# Nanobody substitutions against an SLH domain protein

The target is an SLH (S-layer homology) domain-containing protein from Firmicutes bacterium CAG:137, possibly just one domain of it. The site combines helical surfaces with neighboring loops. Nothing was tested at the bench, so all structures and binding effects here are model predictions.

Target sequence: MTGTTFCPDEAVTREQAATFLYRYVTEYLGLTPEQSGDLSGYSDSARISAYAREAVAWAVSESFLEGYGDGTLRPRANLTRAQMAKFLTILAQDF

Starting nanobody: QVQLVESGGGLVQPGRSLRLSCAASGYISSSNIIAWYRQAPGKQRELVASIFGKSSKYYADSVKGRFTISRDNGKNTVYLQMNSLKPEDTAVYYCNVRDYNYWGQGTQVTVSS

The predicted pose of the binder on its target:
């Protein structure tokens, strides 16, 4: 996933999903985030790819991406089916 | 699916403030885009402000720095705080889910000395 094309049959990581949503909100919808998340409390925050760090911080601040009970974000883990369903629901504009 | 009702309009003097409320009859997801629009007589309806999630926001240039859109922590009400009101802000104000084609009655804001 390059952040410009979404391929539904390919695995999507949590940080890739956050990046796609961030670009959707800021570039396509033209909205300006007023908050960002503090990632320092997550033990695996160093594993966040450089390209995704801003988007992941934003996604955490919006609660679109939530940490796990063990204090990790798992930014490079693939989305589960349930997480993918939540991600797609956030993208839906027909309310 | 979501029913939105506007309130809080009124007649105020220039320079004063009003707070508009947009109350939902159902649950508003934090991911929904809720927007305020306004329509002055003889003008097309224009987007004033919108909010996605908790704090991702847009403002029209004519209201930046004077208006603030916000969402209730309970997720059932979106507000438009309108400060430093000008006669040019006189309009019927509508809230809606962004790009939804059905419009309510709106709430009249009149700024006049």
């Amino acid at each position: 996933m390059t952040g410009t094309t979404f391929c539904p049959d390919e695995a999507v990581t949590r940080e890739q999903a956050a990046t796609f949503l961030y670009r959707y909100v800021t570039e396509y919808l033209g909205l300006t985030p007023e908050q960002s998340g503090d990632l320092s409390g997550y033990s695996d925050s160093a594993r966040i790819s450089a390209y995704a760090r801003e988007a992941v911080a934003w996604a955490v601040s919006e609660s679109f991406l939530e940490g796990y009970g063990d204090g990790t974000l798992r930014p490079r883990a693939n989305l589960t089916r349930a997480q993918m369903a939540k991600f797609l629901t956030i993208l839906a504009q027909d309310f | 699916q979501v029913q939105l009702v506007e309130s809080g309009g009124g007649l105020v003097q220039p320079g004063r403030s009003l707070r508009l409320s947009c109350a939902a009859s159902g649950y508003i997801s934090s991911s929904n885009i809720i927007a305020w629009y306004r329509q002055a007589p003889g003008k097309q309806r224009e987007l004033v402000a919108s909010i996605f999630g908790k704090s991702s926001k847009y403002y029209a240039d004519s209201v930046k720095g004077r208006f603030t859109i916000s969402r209730d922590n309970g997720k059932n009400t979106v507000y438009l705080q309108m400060n430093s009101l000008k006669p040019e802000d006189t309009a019927v104000y509508y809230c809606n889910v962004r790009d939804y084609n059905y419009w309510g009655q709106g709430t009249q804001v009149t700024v006049s000395s």

Numbering is sequential along each chain and follows no antibody scheme. The starting nanobody met the target through CDR1 (S31, I33), CDR2 (F52, K54 to K57) and CDR3 (R98). Each trial modified the current lead, initially this design.

## Trial 1: S56D

In CDR2, S56D sharply lowered predicted affinity. The serine had touched target L31 and hydrogen-bonded to target W58 and E62, whereas the variant could not be docked reliably. Aspartate probably put an unwelcome negative charge beside E62.

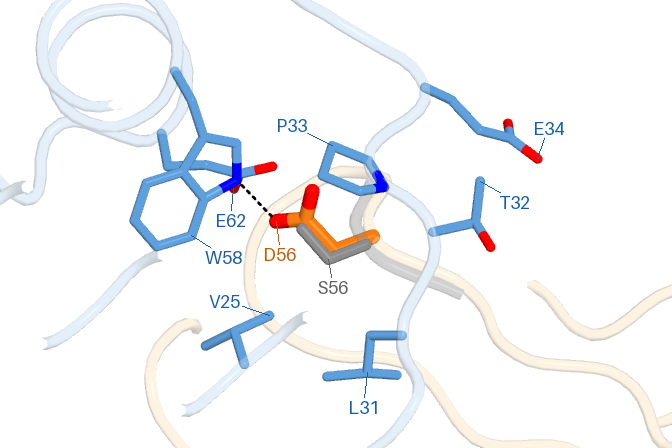
S56D near target W58 and E62, with the old side chain gray, the new one orange and target residues blue. In every panel, a dashed line is a polar contact in that particular model; the discussion ignores those that don't recur across predictions.

## Trial 2: F52D

Against the current lead, the F52D variant was predicted to bind far more weakly. This CDR2 phenylalanine had rested against target V25, L29, L31 and F64. No dependable binding mode emerged with aspartate, likely because burying a charge among hydrophobic side chains is costly.

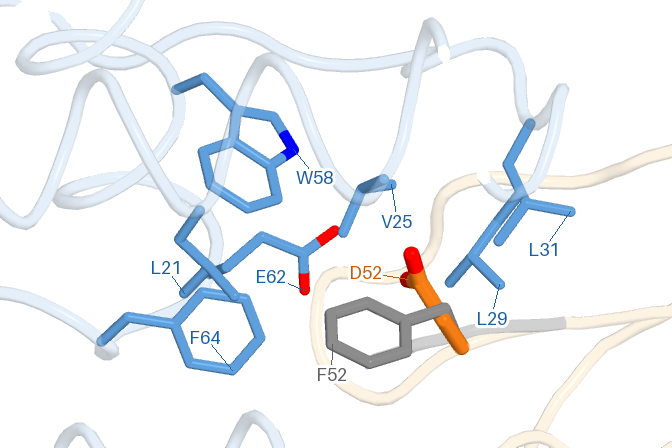
F52D overlaid on the earlier design's pose, near target V25, L29, L31 and F64.

## Trial 3: K57Y and R98Y

The computed binding call for K57Y with R98Y was a large loss. In CDR2, K57 had formed a salt bridge with target E34 and a backbone hydrogen bond with target T32. In CDR3, R98 had hydrogen-bonded to the backbone of target L29. The variant's placement was uncertain. Tyrosine cannot make that salt bridge, but either substitution could have been responsible.

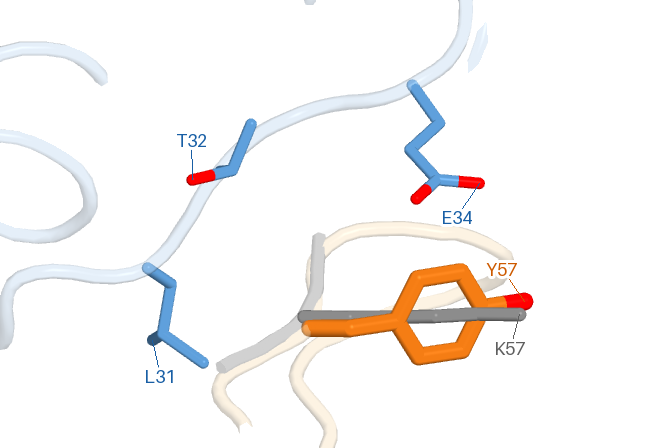
K57Y beside target L31, T32 and E34.

## Trial 4: F52L

The predicted affinity with F52L exceeded that of the current lead. Leucine kept the contacts with target V25, L31 and F64 and exchanged L29 for I90. Elsewhere, binder I33 lost touch with target L29, and binder K54 no longer leaned against target E62. A smaller, branched side chain may fit this hydrophobic patch better than a flat ring. F52L was carried forward.

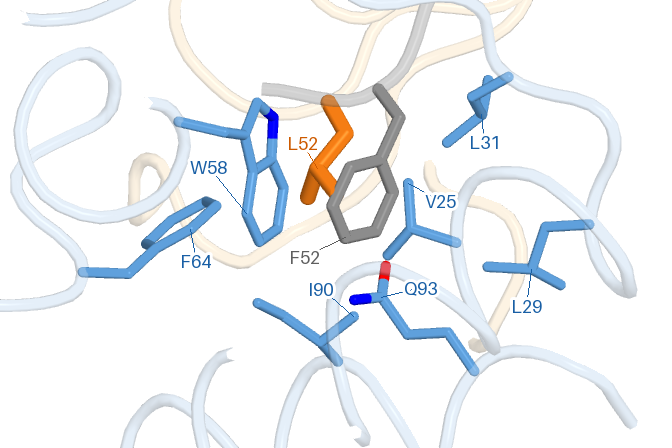
F52L among target V25, L29, L31, F64 and I90.

## Trial 5: D99R

In CDR3, D99R left predicted affinity about the same. Both residues lay against target Q93, which binder R98 now also touched. Tolerance of a charge reversal suggests that charge mattered little here. The current lead kept D99.

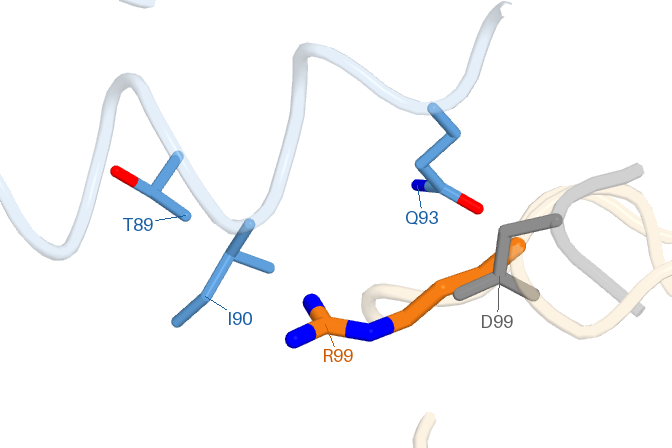
D99R next to target Q93.

## Trial 6: N32Y

The N32Y variant and the current lead bound about equally in the model. This CDR1 asparagine had only grazed target T89 and Q93. Tyrosine settled against T89, and binder R98 reached Q93, but these contacts apparently added too little, and the substitution was dropped.

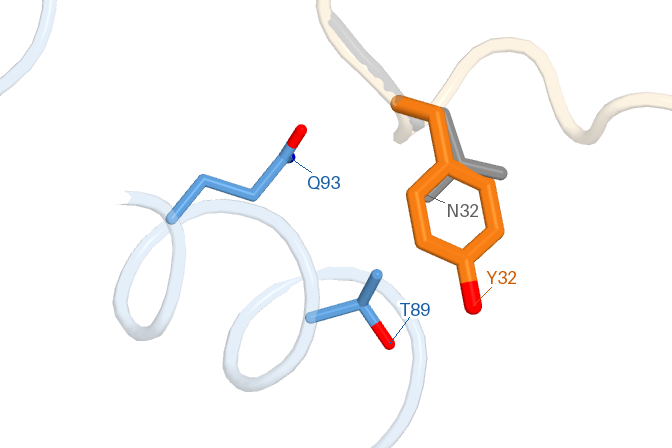
N32Y near target T89 and Q93.

## Trial 7: S50L

For S50L in CDR2, the predicted result was essentially no change. Serine had brushed target L31, whereas leucine met target F95, and binder S56 regained contact with L31. Leucine suits an aromatic neighbor chemically, so the contacts do not explain the lack of benefit. S50 stayed.

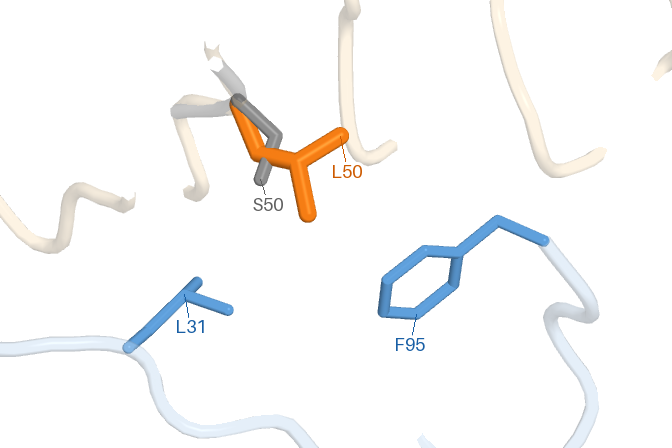
S50L near target L31 and F95.

## Trial 8: S56L

Modelled affinity with S56L fell far below that of the current lead, and no convincing complex emerged. Leucine is bulkier than serine and has no hydroxyl to hydrogen-bond with target W58 and E62. Since aspartate had also fared badly, the position seemed to need a small, neutral hydrogen-bonding group.

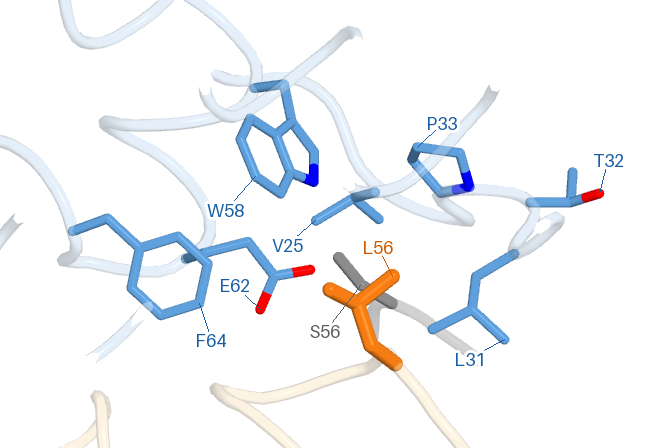
S56L near target L31, W58 and E62.

## Trial 9: K54E

In CDR2, K54E made little difference to predicted affinity. Lysine's hydrogen bond to the backbone of target S61 disappeared, while the bond from the binder's backbone to target E62 survived. That bond needs no particular side chain, which may explain the tolerance. K54 was retained.

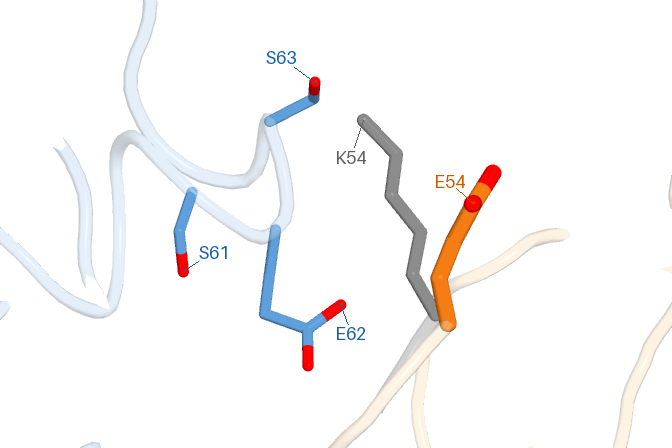
K54E beside target S61, E62 and S63.

## Trial 10: Y58P

Compared with the current lead, the Y58P variant was expected to bind much more weakly. The CDR2 tyrosine had lain against target L31, and with proline the model found no trustworthy arrangement. Proline removes both the aromatic ring and a backbone NH, and may have distorted the strand that presents binder residues 55 to 57.

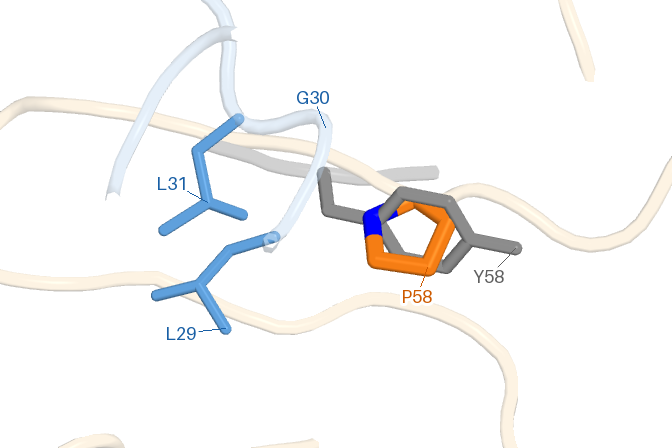
Y58P near target L29, G30 and L31.

## Trial 11: S31A and S56T

Together, S31A and S56T gave a predicted gain in binding. In CDR1, alanine preserved serine's contacts with target T89 and I90 and its backbone hydrogen bond to target Q93. In CDR2, threonine kept the hydrogen bonds to target W58 and E62 and added contact with target L31 and P33, while binder L52 lost L31.

Threonine offers a methyl group without giving up the hydroxyl, a plausible advantage, but neither substitution was tested alone. Both were carried forward.

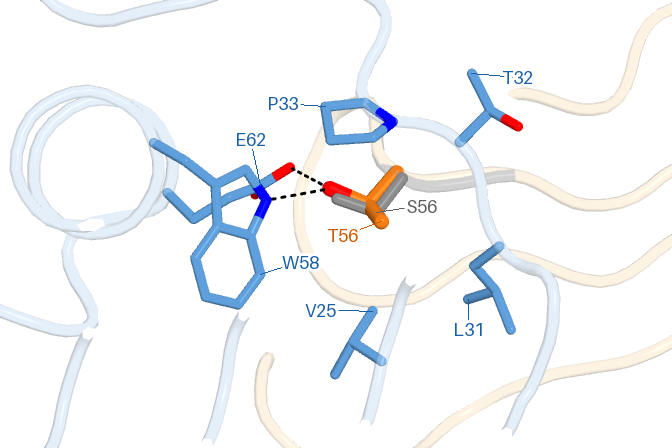
S56T among target L31, P33, W58 and E62.

## Trial 12: T56V and Y59F

Predicted affinity with T56V and Y59F trailed the current lead by a wide margin. Valine resembles threonine in shape but lacks the hydroxyl. It lost the bonds to target W58 and E62 and met target V25 and F95 instead. Binder Y59, in CDR2, had skimmed target E34, while phenylalanine made no lasting contact.

Binder S55 and K57 lost their backbone pairing with target E34 and T32, and binder L52 left target V25, although binder S30 gained bonds to target S63 and K86. This suggests a shifted pose, plausibly from the missing hydroxyl at 56, though Y59F may have contributed.

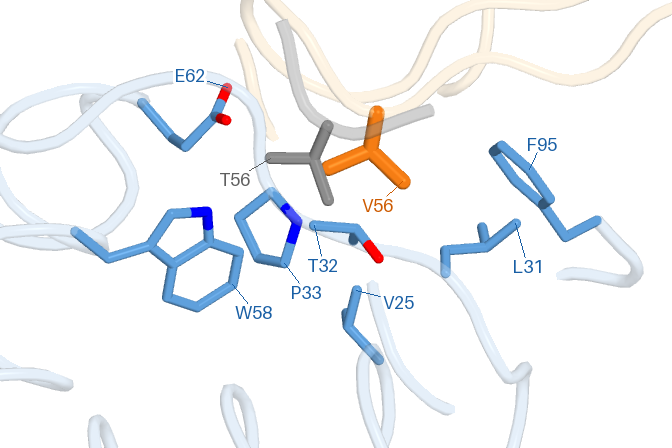
T56V near target V25, W58, E62 and F95.

## Trial 13: Y59I and D99S

Combining Y59I with D99S greatly reduced predicted affinity and left the binding mode unresolved. Binder Y59 had made only glancing contact with target E34, and binder D99 had rested against target Q93. These modest contacts explain neither the size of the loss nor which substitution caused it.

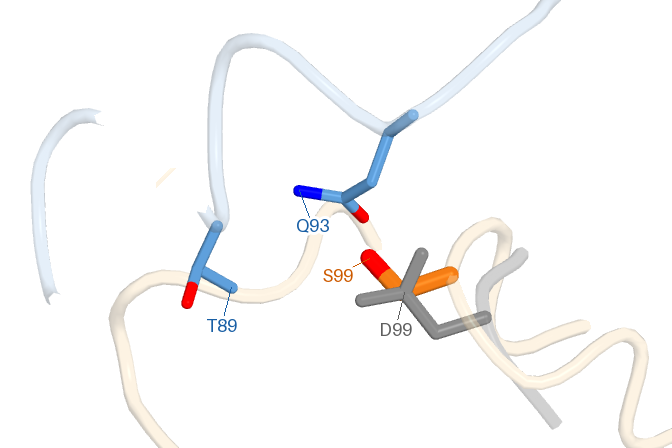
D99S overlaid on the earlier design's pose, near target T89 and Q93.

## Trial 14: R98V

The R98V variant was predicted to bind more tightly than the current lead. By this stage the arginine lay against target Q93 and D94, hydrogen-bonding to the D94 backbone. Valine traded those interactions for contact with target F95. A compact nonpolar group against that ring may be worth more than a hydrogen bond from a long, flexible side chain. R98V was carried forward.

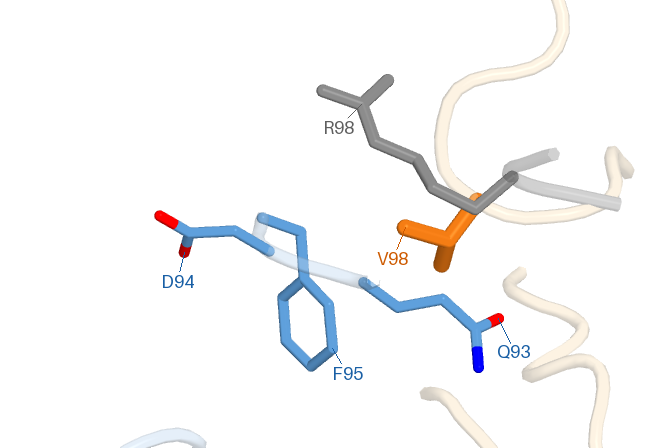
R98V near target Q93, D94 and F95.

## Trial 15: S50R and T56D

The model's verdict on S50R with T56D was a large loss of binding. At binder position 50, arginine rested against target L31, where serine had only brushed L31 and F95. At 56, aspartate still touched target L31 and P33 and bonded to target W58, but it lost the bonds to target E62 and sat close to that residue's negative charge. Repulsion would fit trial 1, although arginine in hydrophobic surroundings could also have hurt.

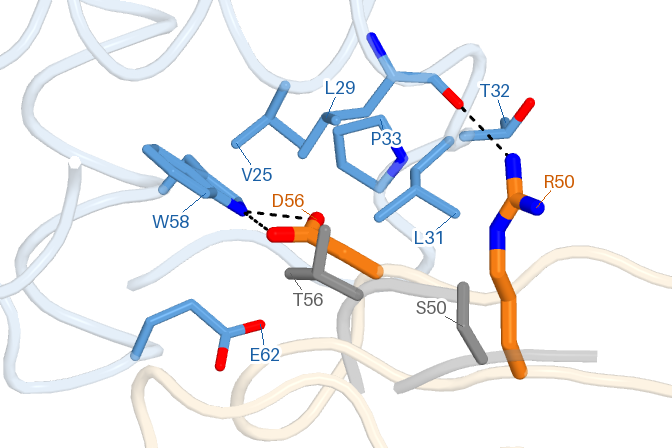
T56D and S50R near target L31, P33, W58 and E62.

## Trial 16: N32S

Expected affinity with N32S roughly equaled that of the current lead. Asparagine had grazed target T89 and Q93, and serine grazed only Q93, which binder V98 and D99 now also contacted. With both larger and smaller residues tolerated, position 32 looked peripheral. N32 stayed.

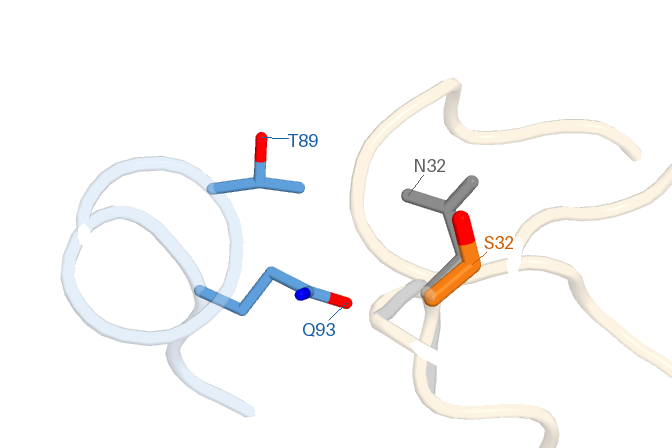
N32S near target T89 and Q93.

## Trial 17: L52F and Y58F

Pairing L52F with Y58F lowered predicted affinity. At binder position 52, phenylalanine kept target I90 but exchanged target V25 and F64 for W58 and E62. At 58, it touched target L31 just as tyrosine had. New hydrogen bonds from binder S30 to target K86 and from binder D99 to the target D94 backbone did not compensate. Trial 4 points toward position 52 as the cause, but Y58F was not isolated.

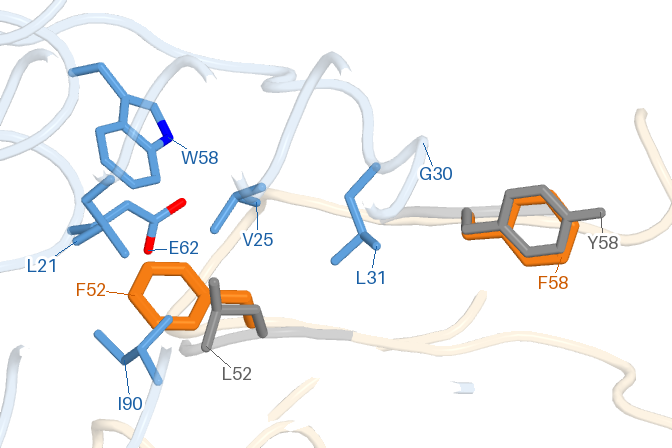
L52F and Y58F near target V25, L31, W58, E62 and I90.

## The best design and what this target wants

The best design carried S31A, F52L, S56T and R98V. It had a confidently modelled interface and was predicted to bind far better than the starting nanobody.

Final sequence: QVQLVESGGGLVQPGRSLRLSCAASGYISSANIIAWYRQAPGKQRELVASILGKSTKYYADSVKGRFTISRDNGKNTVYLQMNSLKPEDTAVYYCNVVDYNYWGQGTQVTVSS

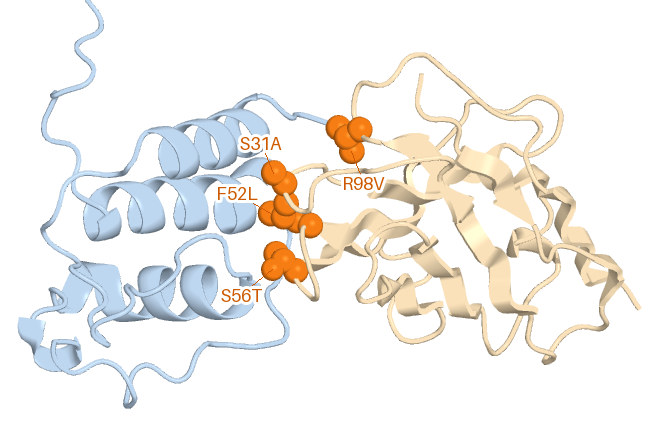
The final complex, with the target pale blue, the binder pale orange and side chains that differ from the start as orange spheres.

The predictions favor an interface centered on CDR2. Binder position 56 needs a small hydroxyl-bearing residue for target W58 and E62, and the best design's threonine also reached target L31 and P33. Position 52 favors leucine against target V25, F64 and I90. Worth preserving are the backbone pairing of binder S55 and K57 with target E34 and T32, the K57 salt bridge to E34, and the ring of binder Y58 against target L31.

Toward the target's C-terminus, the predictions favor valine at binder position 98, which joined binder I33 and framework L47 around target F95. Alanine or serine at binder 31 fit against target T89 and I90. Positions 32, 50, 54 and 99 tolerated the single substitutions tried, without benefit.

The predictions argue against aspartate at binder positions 52 and 56, purely hydrophobic residues at 56, and proline at 58. Changes to binder K57 or Y59 also deserve caution, although they were tested only alongside other substitutions.